# Fitting a minibinder to a bacterial DUF3303 protein

A tryptophan in a loop, next to a proline, is the most distinctive residue of this site on a bacterial DUF3303 domain-containing protein. Nearby helices present leucines, a histidine and several charged side chains.

Target sequence: MPRFLIEVPHENNKQACNQAIQAFKKTGSHFLANADWGCLDGIHKAWIIIELENKEAALLLIPPWYRKKAEVITLQKLALDKPDEAFKQHKV

Starting minibinder, 94 residues: SEAIRRRFFRELRRNFRGHLRFVERSPEFQALSERQRAAVRRFIRAQYRVYAAAGRANPEPMARTHFPPFGAYFSGEERSSETRALIELALRRA

The two are predicted to dock like this:
Amino acid sequence: MPRFLIEVPHENNKQACNQAIQAFKKTGSHFLANADWGCLDGIHKAWIIIELENKEAALLLIPPWYRKKAEVITLQKLALDKPDEAFKQHKV
Amino acid sequence: SEAIRRRFFRELRRNFRGHLRFVERSPEFQALSERQRAAVRRFIRAQYRVYAAAGRANPEPMARTHFPPFGAYFSGEERSSETRALIELALRRA
């Protein structure tokens, strides 16, 4: 099953940060309660790595208010002993 | 473990039923046409199917995930705001 990084930004102010925390706690998006937060470094984002069927499923984990701003990134582990196969999967 | 899985799915089912009931009782939902109501119900069910699938695929996050009774931490105004946002999204995707 594919792995995804879900990145959810929030505005860098006290109200937006509190709103993001409350949204994660109160919605049925409880997997995002396992998110890591960048606030200690002044990075106003939350991240979770999770296995899901596809990107559409990842969007359903995100509270509705944040879905437009969120990014869902398909992850892979590179096989360093087989770099040609890893580079073939790299689109950029 | 099996006990963690049973707890997770028990809580998820309770949260789903509460979410569906909460939305169905709202004035915003009751103002919808029957076709729109069906679309909103389908959206909620699809969301909870994703939660179930995510739990099966992700043992470590599943073990740390808890579903309180739906709406346990919401004020009345927050409940109305969340319900409106959910309905808007469900109908946009319909």

All structures and outcomes here are computed, so experiments might show something different. Each variant is compared with the parent, the best design so far, and its edits are carried forward only where stated. Residues belong to the binder unless marked as the target's.

## The edges of the site

Does serine in place of Thr65 make this a better binder?

Result: No, predicted binding is about the same. In this loop, serine still rests against target His30 but loses threonine's hydrogen bond to target Asn34, suggesting that the bond contributes little here.

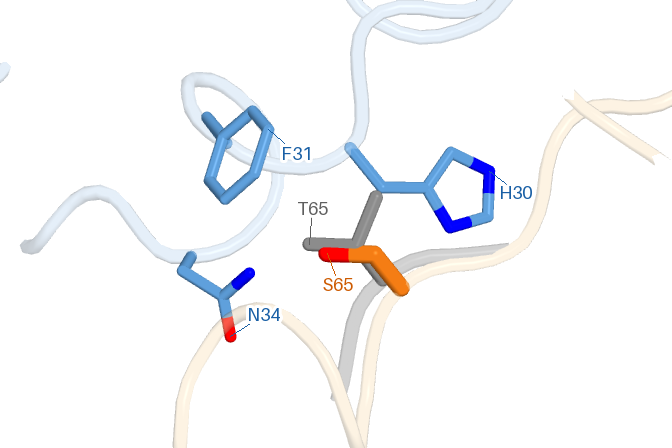
Serine (orange) in place of Thr65 (gray), with target His30, Phe31 and Asn34 (blue). In every panel, a dashed line is a polar contact in that particular model; the text goes by what most predictions agree on, which may be fewer bonds.

In which direction does tyrosine in place of Glu82 push binding?

Result: Sharply upward in the prediction, and this variant becomes the parent. Glutamate in helix 5 only grazes target Thr27, whereas tyrosine lies against target Thr27, Pro64 and Trp65. An aromatic ring probably suits this largely nonpolar patch better than a charge does. Phe70 also gains contact with target Thr27, and Phe74 and Glu78 with target Trp65.

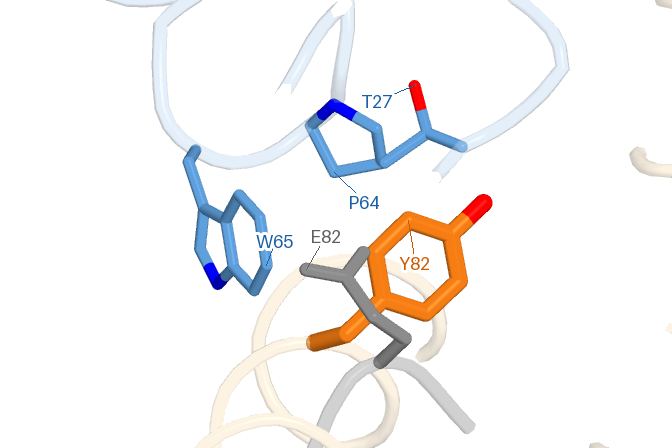
Tyrosine in place of Glu82, with target Thr27, Pro64 and Trp65.

What is the binding outcome of threonine in place of Arg64?

Result: Predicted binding is impaired. Arginine in helix 4 brushes target Asn34, while threonine makes no lasting contact. So faint an interaction hardly explains the loss.

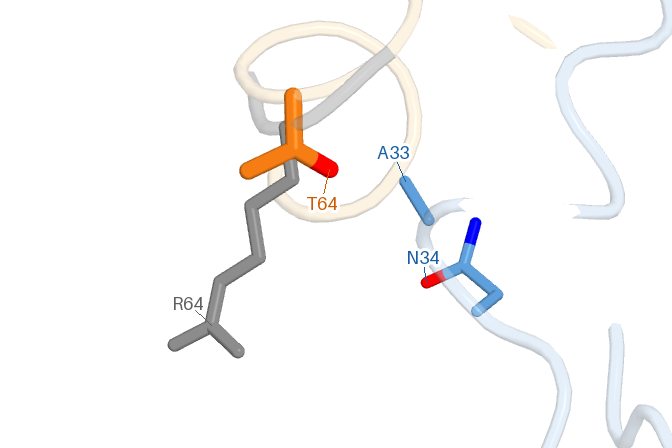
Threonine in place of Arg64, with target Ala33 and Asn34.

Is binding worse or better with serine in place of Arg93?

Result: Neither, as modelled. This helix 5 arginine only skims target Glu56 and Leu60, so serine apparently gives up little by losing touch.

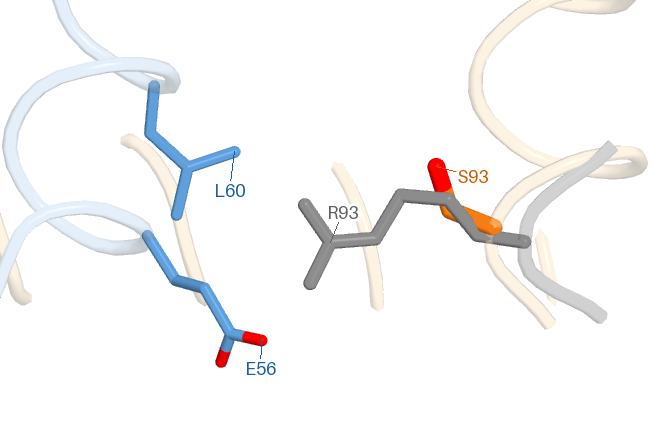
Serine in place of Arg93, with target Glu56 and Leu60.

## Around target Lys26, His30 and Lys68

Do aspartate in place of Phe8 and glutamate in place of Gly71 make a better binder?

Result: No, the prediction is far worse. In the parent, Phe8 in helix 1 meets target Phe31, and loop residue Gly71 grazes target Lys26. The variant cannot be placed reliably on the target, so its contacts are unknown and neither edit can be singled out.

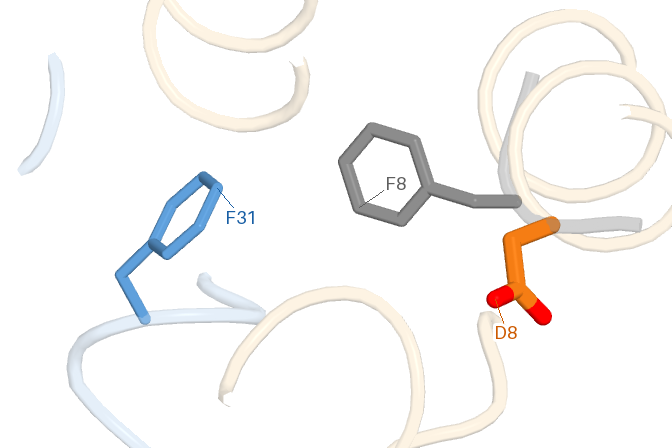
Aspartate in place of Phe8, with target Phe31.

Which way do glycine in place of Gln47 and threonine in place of His66 push binding?

Result: Steeply downward, as computed. Position 47 keeps its light contact with target Leu60 and loses that with target Arg67. Threonine in the loop retains the backbone hydrogen bond to target His30 and adds another. These contacts do not explain the drop, though glycine may destabilise helix 3.

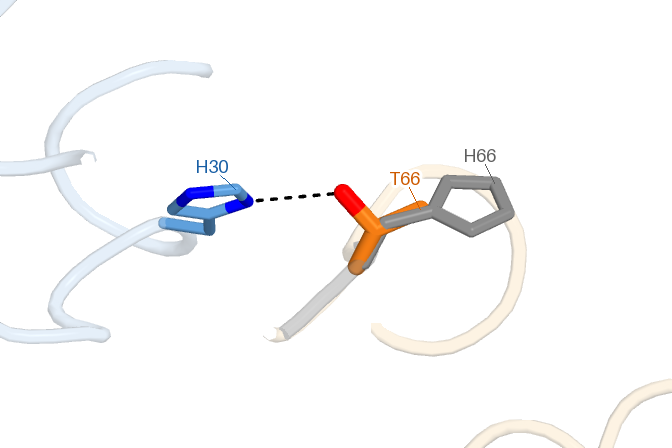
Threonine in place of His66, with target His30.

How does binding fare with glycine in place of Tyr73 and glutamate in place of Arg92?

Result: Predicted binding improves, and both edits are kept. Glycine gives up most of the loop tyrosine's contact with target Lys26. In helix 5, Arg92 holds a like charge near target Lys68, whereas glutamate forms a salt bridge with it. Ser81 also gains contact with target Trp65. The charge reversal is a plausible cause, but it is not tested alone.

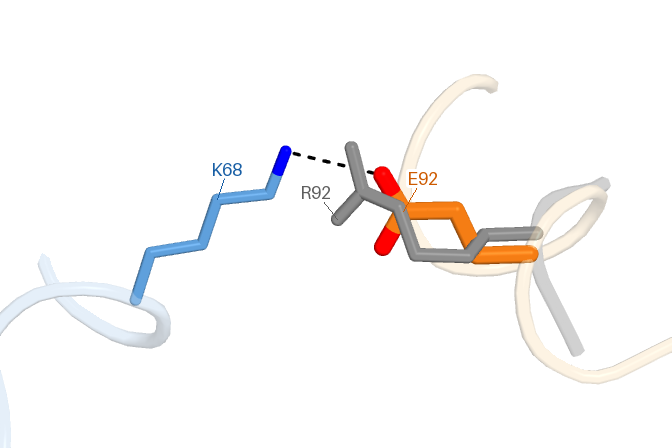
Glutamate in place of Arg92, with target Lys68.

## The binder's long loop and its flanks

Is binding worse or better with glutamine in place of Phe70?

Result: Worse, by prediction. Glutamine keeps the contact with target Thr27 and adds a hydrogen bond to its backbone, but Glu78 parts from target Trp65. The ring may help position this parent's loop.

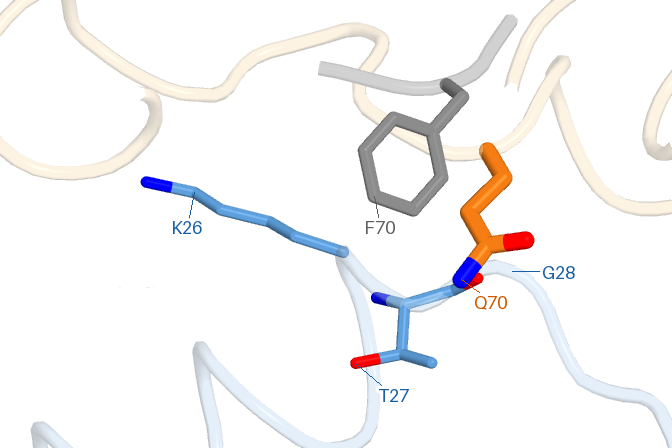
Glutamine in place of Phe70, with target Lys26, Thr27 and Gly28.

Does isoleucine in place of both Phe70 and Tyr82 make a better binder?

Result: No, a far worse one is predicted. Ile70 leaves target Thr27, and Ile82 keeps target Thr27 and Trp65 but misses target Pro64. Tyr51 loses its hydrogen bond to the backbone of target Gly28, and Glu78 its contact with target Trp65. Branched side chains may fill this space less well than rings.

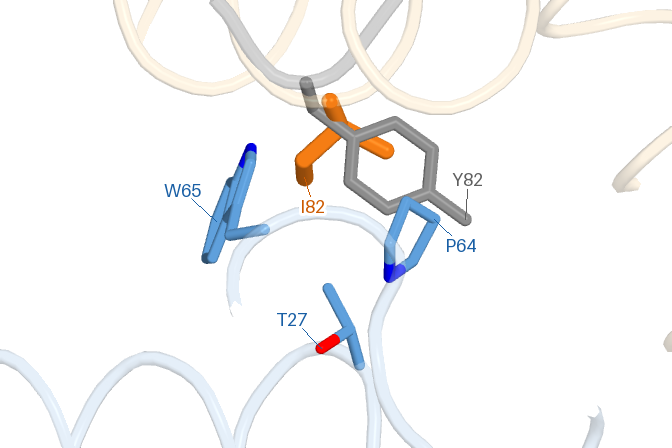
Isoleucine in place of Tyr82, with target Thr27, Pro64 and Trp65.

Where do leucine in place of Arg64 and asparagine in place of His66 push binding?

Result: Nowhere much, as modelled. Leucine trades a hydrogen bond to target Asn34 for packing against it, while asparagine drops the backbone bond to target His30. Phe8 and Glu11 gain contact with that histidine as Val50, Tyr51 and Thr65 shed contacts, so the changes may cancel.

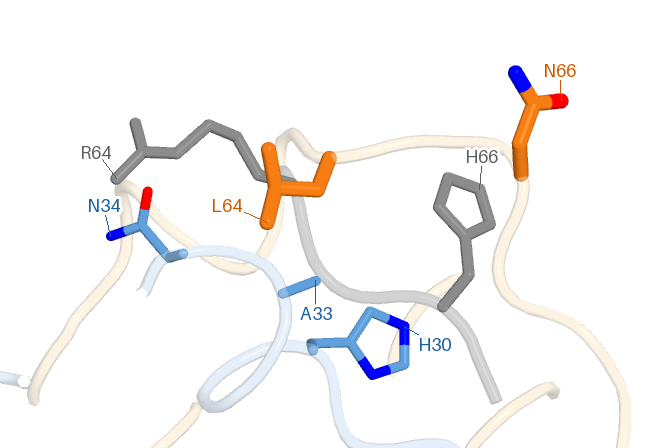
Leucine in place of Arg64 and asparagine in place of His66, with target His30, Ala33 and Asn34.

What is the outcome of leucine in place of Thr65 and histidine in place of Phe67?

Result: Computed binding is impaired. Leucine touches target His30, Phe31 and Asn34 but lacks threonine's hydrogen bond. Histidine hydrogen-bonds to target His30, which phenylalanine only brushes, and Gln47 leaves target Leu60. With contacts both gained and lost, the cause is unclear.

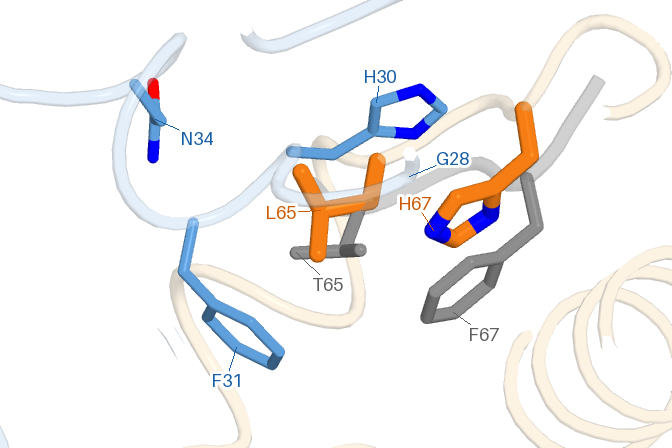
Leucine in place of Thr65 and histidine in place of Phe67, with target Gly28, His30, Phe31 and Asn34.

Is binding worse or better with serine in place of Thr65 in the current parent?

Result: Neither, the prediction says. This time serine keeps both the packing against target His30 and the hydrogen bond to target Asn34, so threonine's methyl group seems dispensable.

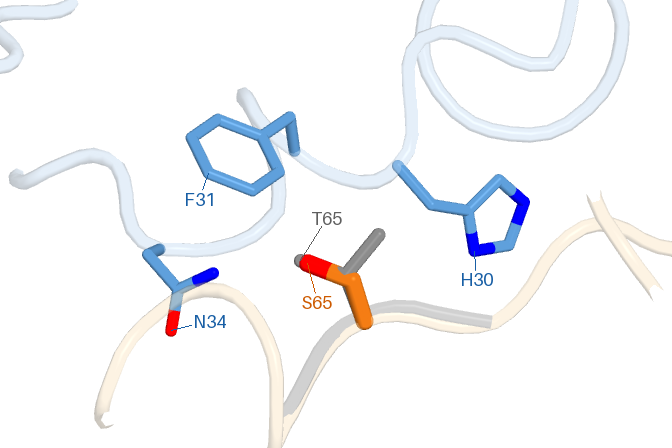
Serine in place of Thr65, with target His30, Phe31 and Asn34.

Do leucine in place of His66 and proline in place of Glu78 make a better binder?

Result: No, a worse one is expected. Leucine preserves the backbone bond to target His30. Proline in helix 5 loses the salt bridge to target Lys26 and most contact with target Trp65, and the bridge from Glu92 to target Lys68 also goes. Lost charge pairing may contribute.

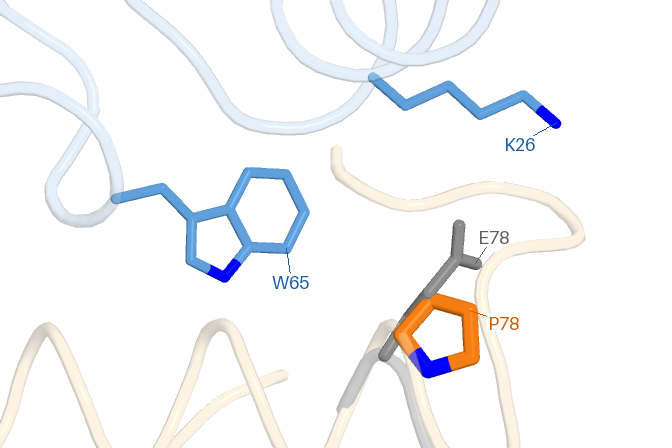
Proline in place of Glu78, with target Lys26 and Trp65.

## The surface around target Leu60 and Leu61

In which direction do phenylalanine in place of Pro61 and tryptophan in place of Leu89 push binding?

Result: Upward, as predicted, and both edits join the parent. In helix 4, proline touches target Phe31, whereas phenylalanine reaches target His30, Asn34, Ile50 and Leu61. In helix 5, tryptophan keeps leucine's contacts with target Pro64 and Arg67 and adds target Leu59, Leu60 and Ile62. Among other shifts, Glu92 pairs with target Arg67 and Phe8 leaves target Phe31. Broader nonpolar coverage probably helps, though neither ring is tested separately.

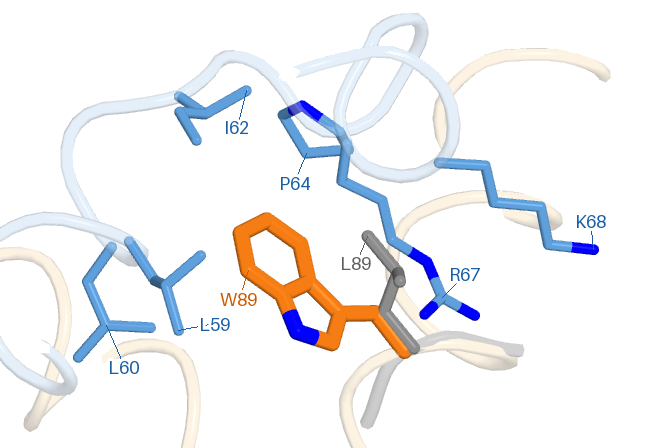
Tryptophan in place of Leu89, with target Leu59, Leu60, Ile62, Pro64, Arg67 and Lys68.

How does binding fare with serine in place of Phe43?

Result: Modelled binding is essentially unchanged. Serine in helix 3 loses most of the ring's contact with target Leu60. New interactions, including a hydrogen bond from Gln47 to target Arg67, may compensate.

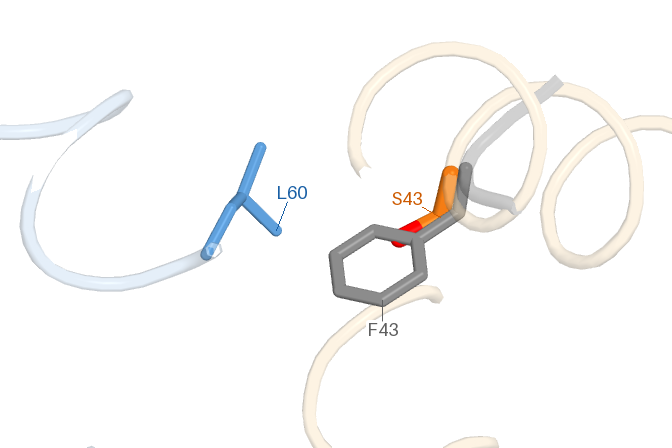
Serine in place of Phe43, with target Leu60.

Is binding worse or better with alanine in place of Val50 and phenylalanine in place of Tyr51?

Result: Neither, as computed. In helix 3, alanine keeps target Ala57 and Leu60 but releases target Leu52 and Leu61, and Ala54 picks up the latter. Phenylalanine meets target His30 and Leu61 as tyrosine does, suggesting that the hydroxyl is unnecessary.

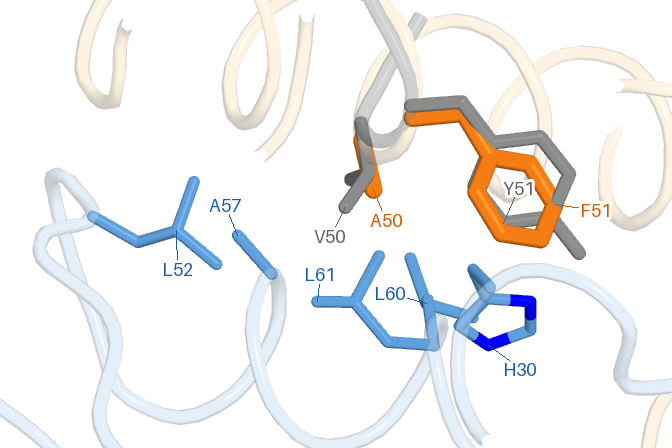
Alanine in place of Val50 and phenylalanine in place of Tyr51, with target His30, Leu52, Ala57, Leu60 and Leu61.

Do proline in place of Glu34 and alanine in place of Val50 make a better binder?

Result: No, the prediction is much the same. Position 34, in helix 3, does not engage the target with either residue. Ala54 again takes up target Leu61, perhaps offsetting the smaller side chain at position 50.

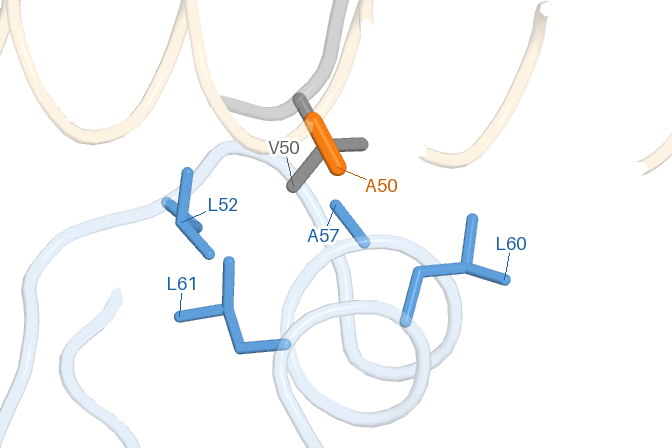
Alanine in place of Val50, with target Leu52, Ala57, Leu60 and Leu61.

## Beside the target's lysines

Which way does lysine in place of Phe70 push binding?

Result: Predicted binding stays about level. Both side chains merely graze target Lys26. Phe70 no longer rests on target Thr27 in this parent, which may explain why it can now be replaced.

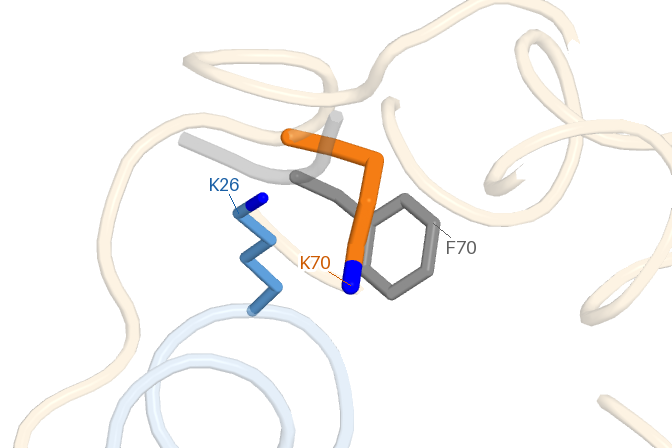
Lysine in place of Phe70, with target Lys26.

What is the outcome of tyrosine in place of Phe74 and aspartate in place of Glu88?

Result: Modelled binding is impaired. The loop ring keeps target Lys26 but loses target Thr27, and the shorter acid in helix 5 loses the salt bridge to target Lys68. Either edit could be responsible.

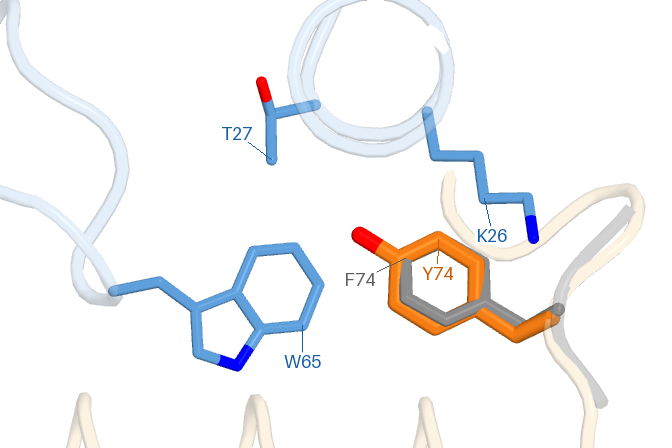
Tyrosine in place of Phe74, with target Lys26, Thr27 and Trp65.

## The whole interface

The best design carries Phe61, Gly73, Tyr82, Trp89 and Glu92. It is predicted to bind far better than the start, with a confidently modelled interface.

Final sequence: SEAIRRRFFRELRRNFRGHLRFVERSPEFQALSERQRAAVRRFIRAQYRVYAAAGRANPEFMARTHFPPFGAGFSGEERSSYTRALIEWALERA

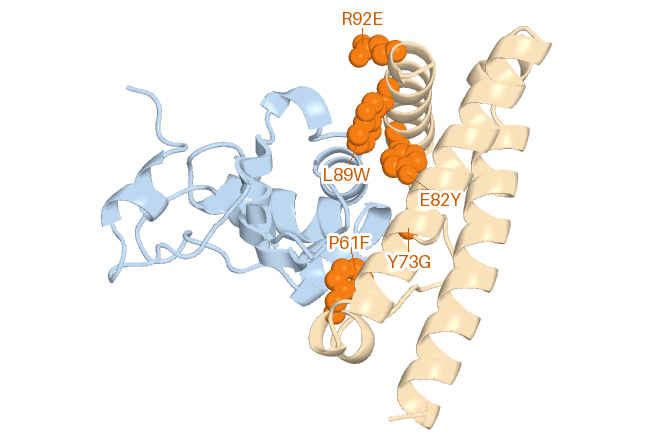
The final complex, with the target pale blue, the binder pale orange and side chains that differ from the start as orange spheres.

The predictions favor large aromatic side chains on this target's nonpolar patches. The clearest case is Tyr82 against target Thr27, Pro64 and Trp65. Phe61 near target Ile50 and Leu61, and Trp89 across target Leu59 to Arg67, are supported as a pair. Acids at 78, 88 and 92 appear to suit target Lys26, Lys68 and Arg67, and phenylalanine at 74 to suit target Thr27, although this evidence also comes from paired edits.

Position 65 accepts either small hydroxyl side chain, and 43, 50 and 93 tolerate smaller residues. The predictions disfavor threonine at 64 and replacing Phe70 while it rests on target Thr27. Less certainly, they argue against a charge at 8 or 71, glycine at 47, proline at 78 and a shorter acid at 88.